# Minibinder replacements against UPF0225 protein EYO95_13185

The target is the bacterial UPF0225 protein EYO95_13185.

Target sequence: MNNDLCPCLSQLSYSECCEPLHKKQQGAENAEQLMRSRYSAFYLAEVDYLIATLHPSKRRSDERELLQSTINNTQWLGLNVLDHQQKNELAEVEFVAFYQDNPVGQLHERSRFTCESGEWFYHDGILLPAIKLGRNDPCFCGSGKKLKRCHG

Starting binder: NEEEEIEKELEKLREMAKELPEEAREELEEIIEELEELLEAESPEEAEEIIKSLKKKVIRFMRLYLSQLRDEVHLMYSIFKKLKKMKQQ

Co-folded model of the target and the binder:
Amino acid sequence: MNNDLCPCLSQLSYSECCEPLHKKQQGAENAEQLMRSRYSAFYLAEVDYLIATLHPSKRRSDERELLQSTINNTQWLGLNVLDHQQKNELAEVEFVAFYQDNPVGQLHERSRFTCESGEWFYHDGILLPAIKLGRNDPCFCGSGKKLKRCHG
Amino acid sequence: NEEEEIEKELEKLREMAKELPEEAREELEEIIEELEELLEAESPEEAEEIIKSLKKKVIRFMRLYLSQLRDEVHLMYSIFKKLKKMKQQ
Repeated sequence: MNNDLCPCLSQLSYSECCEPLHKKQQGAENAEQLMRSRYSAFYLAEVDYLIATLHPSKRRSDERELLQSTINNTQWLGLNVLDHQQKNELAEVEFVAFYQDNPVGQLHERSRFTCESGEWFYHDGILLPAIKLGRNDPCFCGSGKKLKRCHG
Repeated sequence: NEEEEIEKELEKLREMAKELPEEAREELEEIIEELEELLEAESPEEAEEIIKSLKKKVIRFMRLYLSQLRDEVHLMYSIFKKLKKMKQQ
């Protein structure tokens, strides 16, 4: 799997990017890294990672089953990270995750994260309106093609 | 019984929906109406058609609102699962 790019669109290989986090070999260094690793976990069905990185206060008894159902019925296509702000142990990341739908679906969210005892956790987020995509922008899938020649 | 519990949960979900911003409220109310139709379905064939339509809406709502409306999403999904199990047995 030496040419498998990380699903999170970092342009690094999975083994150099999210895999160490998914395998619990290291923790996320900041909220953006955590957010990207959670996107990759949705893409790769790493459900235990999603639960472990969700703040404990937010976990519900049916969390695993709900996440698995969402994963099984979603084809993620790409990710744009739009903003990352951190103040002390609080952070926000704004991103758009793209999924297969007709037309292509967008999950545009501004997410909140907290660092507790050196560990970053995802807390919650606010859904934002779909963004406008330029036809000549690079495609959100990381192919390097313009949107109009790829998923546009 | 289980049907009575589902009816109570549906009423609770409807009350929760009233407090949501308009767009989320309209989406959730549409799901609630279909959950009620599923509860009242009289044949396996009718139930299967409702489940197919409802699944798409349930998945979309979960995908978009899990982070913002966690209580609503989890209750909605719980009701959907119970009804699906009830109508497919």

Every structure here is computed, and every verdict on binding comes from a prediction about the interface, not from a measurement.

## Helix 3, the loop and the start of helix 4

The first candidate, R63T+S67D, is predicted to be harmful, so the starting design remains the parent. Binder R63, in helix 3, hydrogen-bonds to target N73 and T74 and lies against W76 and Y99. Threonine reaches only target T70 and T74. In the binder's loop, D67 trades the serine's hydrogen bond to target E109 for a salt bridge with target R38, which apparently does not make up for the losses.

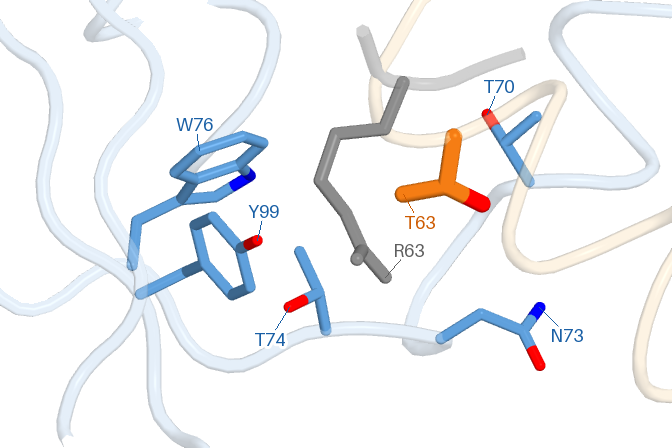
R63T beside target T70, N73, T74, W76 and Y99, with the old side chain gray, the new one orange and target residues blue. Only one of the repeated predictions is pictured each time, with dashes for its possible hydrogen bonds; a bond that most other predictions lack is treated as absent in the text.

Q68L+K81N is predicted to be strongly deleterious. Leucine in the loop cannot make the glutamine's hydrogen bond to the target L127 backbone and only grazes target G125. In helix 4, the short, neutral N81 loses the salt bridge to target E65 and finds no lasting partner. Either loss could contribute.

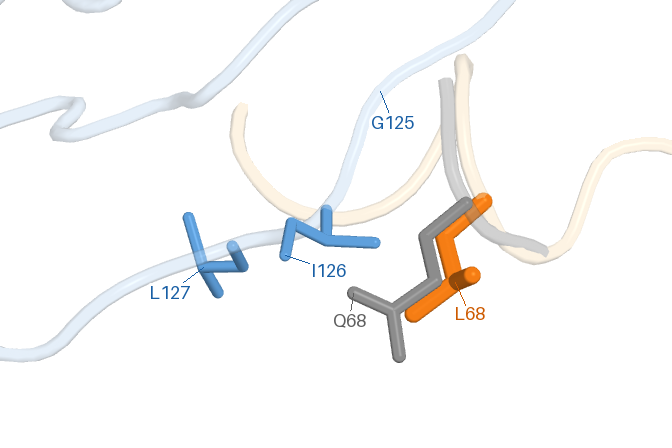
Q68L near target G125, I126 and L127.

L64Y+R70H is also predicted to be very harmful. Binder L64, in helix 3, touches target L107 and L127, while tyrosine keeps only L127. Binder R70, in helix 4, hydrogen-bonds to the target K58 backbone and forms a salt bridge with target E63. Shorter and mostly uncharged, histidine rests against target L54 and K58 with neither bond.

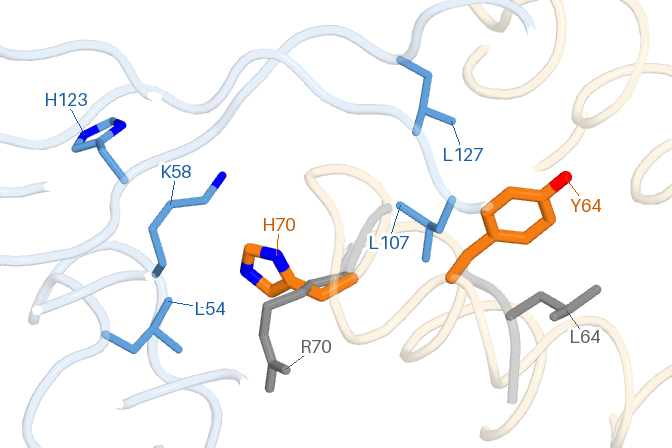
R70H and L64Y with target L54, K58, L107 and L127, the old binder overlaid on the new pose.

At the same positions, L64V+R70V has a strongly deleterious predicted effect. V64 misses target L107, and V70 merely rests against target R60. Both a larger and a smaller side chain at binder 64 lose the same contact, suggesting that leucine's shape matters, though the loss of arginine confounds both comparisons.

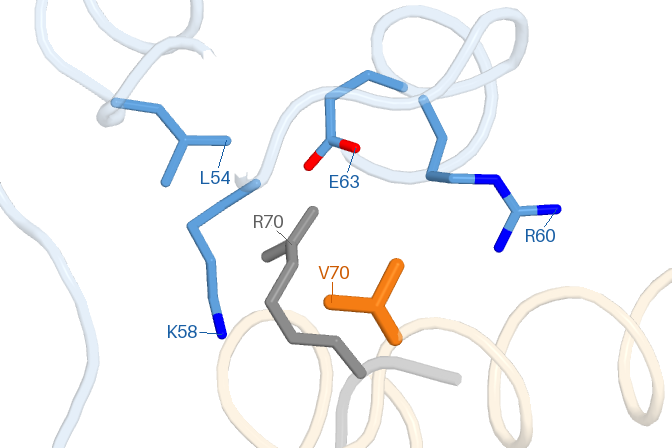
R70V among target L54, K58, R60 and E63.

I59G+R63K is predicted to do considerable harm. Glycine removes binder I59's contact with target N73 and may destabilize helix 3. K63 keeps the positive charge and still touches target T74 and Y99, but lacks the arginine's hydrogen bonds and its contact with W76.

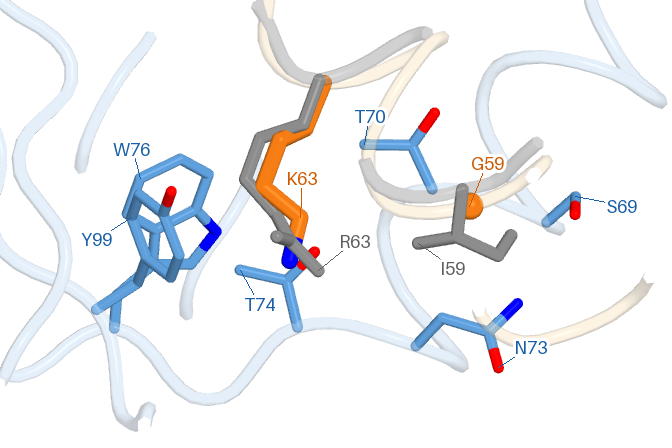
R63K and I59G facing target N73, T74, W76 and Y99.

M62I+R63I is predicted to be beneficial and becomes the parent. In helix 3, I62 keeps the methionine's contact with target L66. I63 gives up the arginine's hydrogen bonds but nestles against target T74, Y99 and now L107, a largely nonpolar pocket that plausibly suits isoleucine. Binder S67 gains hydrogen bonding to the target G125 backbone, while binder Q68 loses its bond to target L127. Neither replacement can be credited alone.

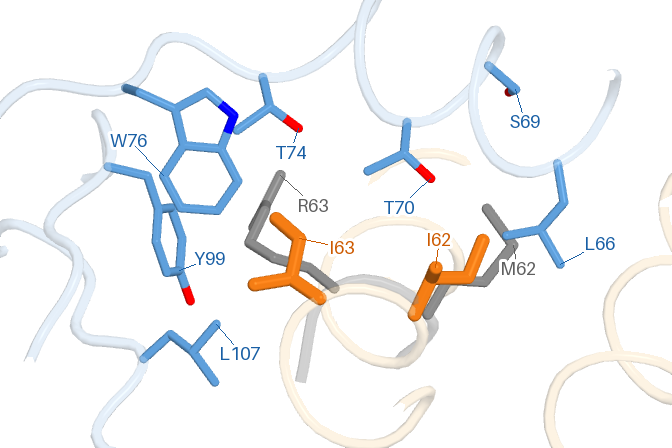
R63I and M62I against target L66, T74, Y99 and L107.

## The loop and the helices flanking it

L66A+S67A is predicted to be neutral, and the parent stays. Binder A66 no longer touches target L66, and A67 remains against target G125 without the serine's hydrogen bonds to G125 and E109. Binder Q68 regains its bond to the target L127 backbone, which may compensate. These two loop side chains appear dispensable here.

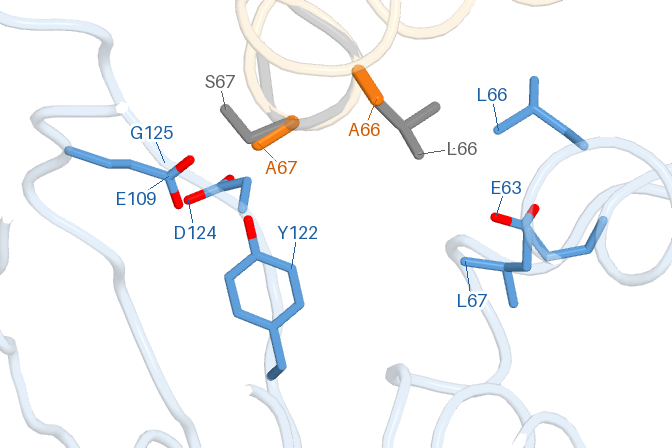
S67A and L66A near target L66, E109, D124 and G125.

L64E+Y77T is predicted to be deleterious. E64 brings a charge to a nonpolar patch, keeping target L127 but losing L107. Binder Y77, in helix 4, covers target E65, L66 and S69, whereas the small threonine only brushes L66. Less buried surface at both sites is a likely cause.

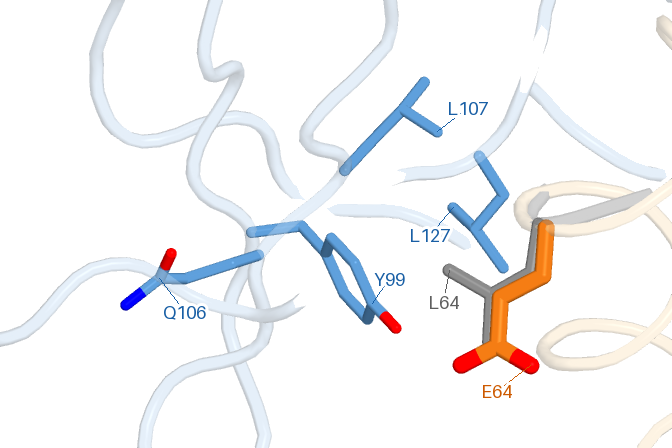
L64E beside target Y99, Q106, L107 and L127.

R70V+D71A is predicted to be severely harmful. The candidate cannot be placed reliably on the target, so its contacts are unknown. It removes the side chains behind neighboring salt bridges in helix 4, from binder R70 to target E63 and from binder D71 to target R60, which may together position that helix.

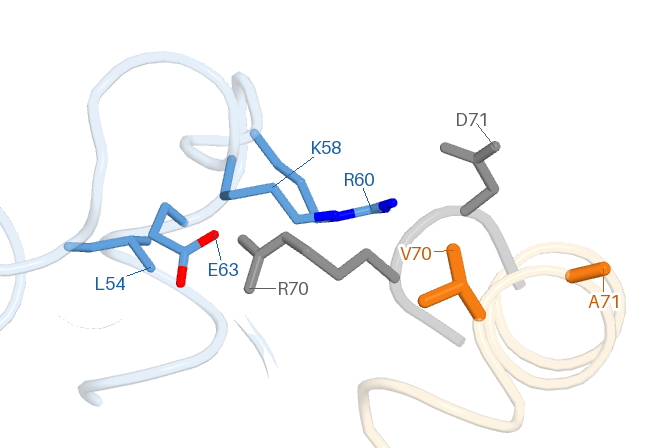
R70V and D71A with target L54, K58, R60 and E63.

For I62F+I63V, the prediction is strongly deleterious. F62 still meets target L66, but V63 holds only target Y99, losing T74 and L107. Binder L64 also leaves target L107, and binder S67 loses its bonds to target G125. Valine may underfill the pocket, or the bulky phenylalanine may shift helix 3.

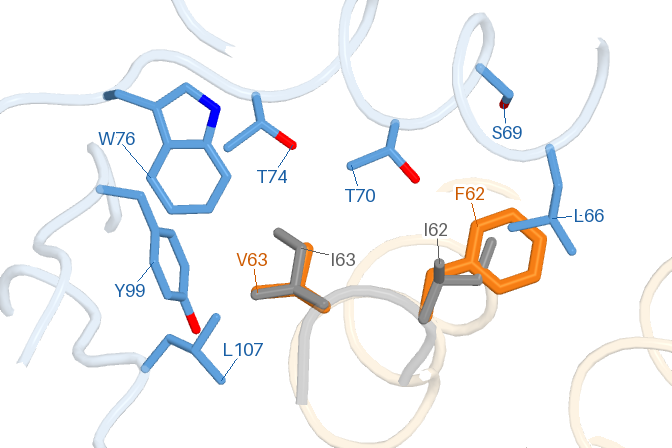
I63V and I62F facing target L66, T74, Y99 and L107.

S67M+R70E is predicted to be very harmful. M67 exchanges the serine's hydrogen bonds for contact with target L54, Y122 and D124. E70 pairs with target K58 but loses the arginine's bonds to the K58 backbone and E63. Since alanine is tolerated at binder 67, the charge reversal or the methionine's bulk seems a likelier cause than the loss of serine itself.

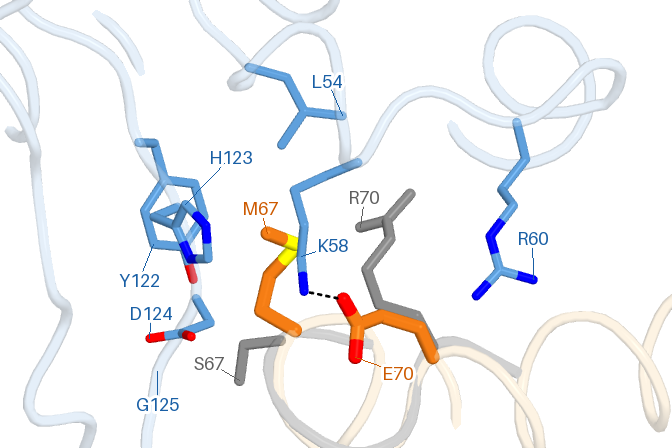
S67M and R70E near target L54, K58, Y122 and D124.

I63S+R70D likewise comes out as strongly deleterious in the prediction. The small, polar S63 leaves target Y99 and L107 and only skims the stretch from S69 to T74. D70 forms salt bridges with target K58 and R60 in place of the bridge to E63. Attractive new charge pairs do not guarantee a better interface.

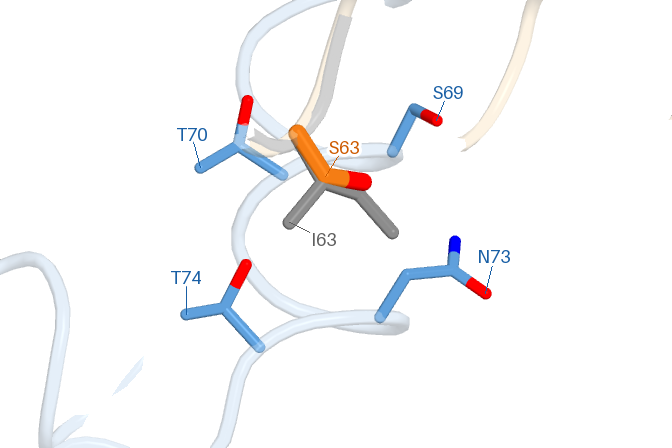
I63S by target S69, T70, N73 and T74, the old binder overlaid on the new pose.

K55N+L64V is predicted to be highly deleterious. N55, in helix 3, preserves the lysine's hydrogen bond to target N73. V64 again misses target L107, as binder I63 now does, and binder S67 loses its bonds to target G125. With binder R70 retained this time, the result points more directly toward position 64, although it is still not isolated.

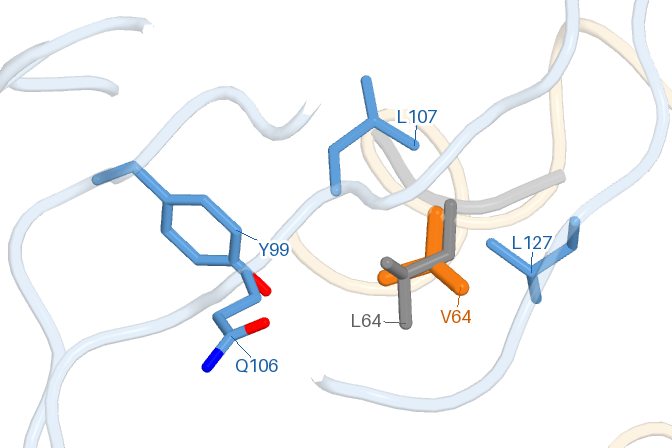
L64V beside target Y99, Q106, L107 and L127.

I59Y+Q68M is predicted to be harmless but no improvement, so it is not carried forward. Y59 extends from target N73 to T70 and hydrogen-bonds to S69, while M68 turns a glancing contact with target I126 into a firmer one. These gains may be offset elsewhere: binder I62 leaves target L66, and binder R70 loses its bond to the target K58 backbone.

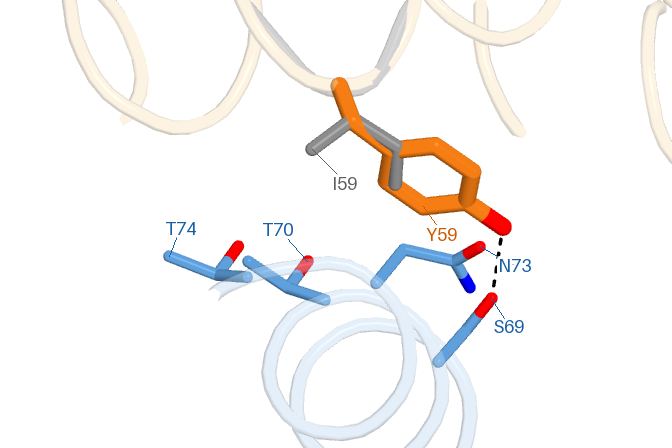
I59Y along target S69, T70, N73 and T74.

## Helix 4 and the target helix opposite

Q68L+H74E is predicted to be very harmful. L68 now lies against target G125 and L127. Binder H74, in helix 4, hydrogen-bonds to target D62 and E63, but glutamate loses both bonds and puts a negative charge close to D62. Repulsion is a plausible explanation, though Q68L has appeared in another strongly deleterious candidate and may share the blame.

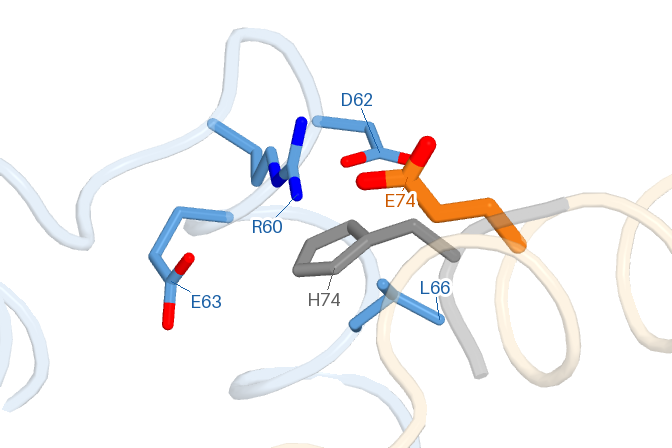
H74E among target R60, D62, E63 and L66.

Y65L+Y77V is predicted to be severely deleterious. No trustworthy bound arrangement emerges, so the new contacts cannot be read. In the parent, binder Y65 at the end of helix 3 touches target L127, and binder Y77 covers target E65, L66 and S69. Removing both rings may weaken two separate parts of the interface.

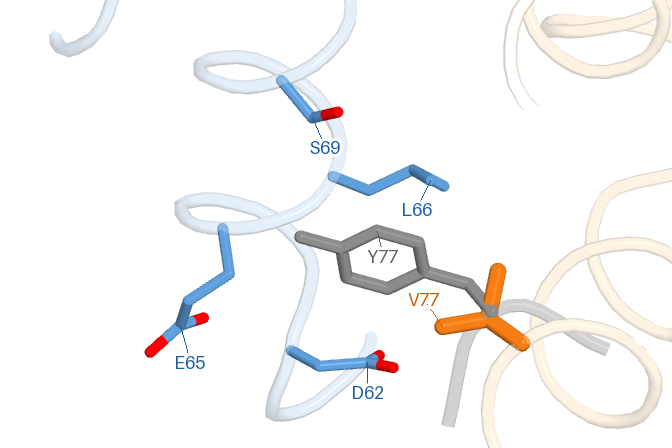
Y77V with target D62, E65, L66 and S69.

K55M+Y77F is predicted to be helpful and becomes the parent. M55 replaces a hydrogen bond to target N73 with a nonpolar contact. F77 covers the same target residues as tyrosine, E65, L66 and S69, suggesting that the ring matters and the hydroxyl does not. Binder I63 also gains contact with target W76. The contacts do not show which replacement is responsible.

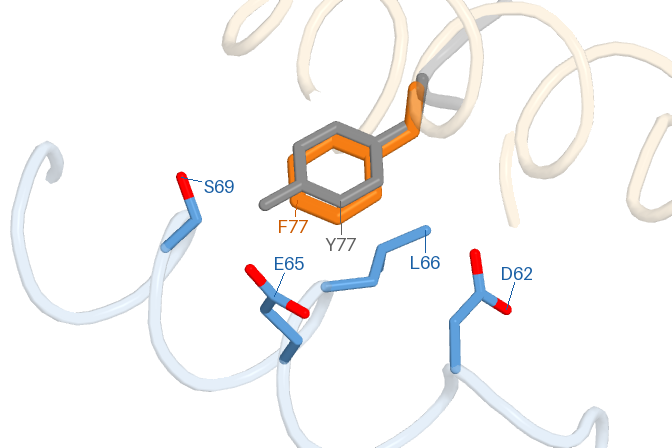
Y77F against target D62, E65, L66 and S69.

I59V+K81M is predicted to be neutral, leaving the parent in place. V59 still touches target N73. M81 stays against target E65 without the salt bridge, so at binder 81 a long side chain may matter more than charge, consistent with the short asparagine losing contact altogether.

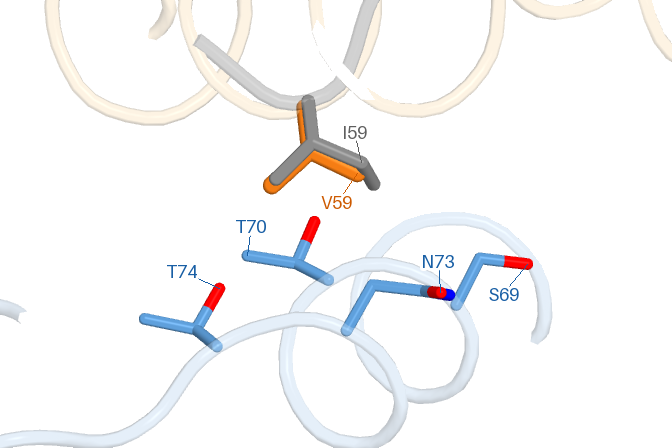
I59V beside target S69, T70, N73 and T74.

## The resulting interface

The best design carries K55M+M62I+R63I+Y77F. It is predicted to bind better than the starting design, and its interface is modelled with confidence.

Final binder: NEEEEIEKELEKLREMAKELPEEAREELEEIIEELEELLEAESPEEAEEIIKSLMKKVIRFIILYLSQLRDEVHLMFSIFKKLKKMKQQ

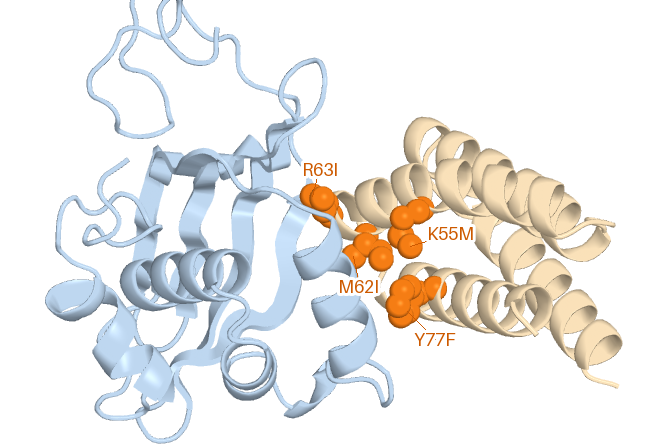
The whole final complex, with the target pale blue, the binder pale orange and the side chains that differ from the start as orange spheres.

## What the target wants

Because the replacements come in pairs, the preferences at single positions are inferences.

In helix 3, the predictions favor well-fitted nonpolar side chains: isoleucine at binder 63 for the pocket of target T74, W76, Y99 and L107, and leucine at binder 64 to span target L107 and L127. Isoleucine at binder 62, methionine at 55 and tyrosine at 65 complete this face. Candidates that shrink position 63 or replace L64 all fare worse.

In helix 4, they favor complementary polar groups followed by a ring: binder R70 for target E63 and the K58 backbone, D71 for target R60, H74 for target D62 and E63, and phenylalanine at 77 over target E65, L66 and S69. They disfavor every tested replacement of R70, an acid at 74 and small side chains at 77.

There is more predicted freedom at binder 59 (valine or tyrosine), 66 and 67 (alanine), and 68 and 81 (methionine). Glycine at 59, phenylalanine at 62, aspartate or methionine at 67, leucine at 68 and asparagine at 81 appear only in candidates predicted to be harmful, and are best avoided until tested alone.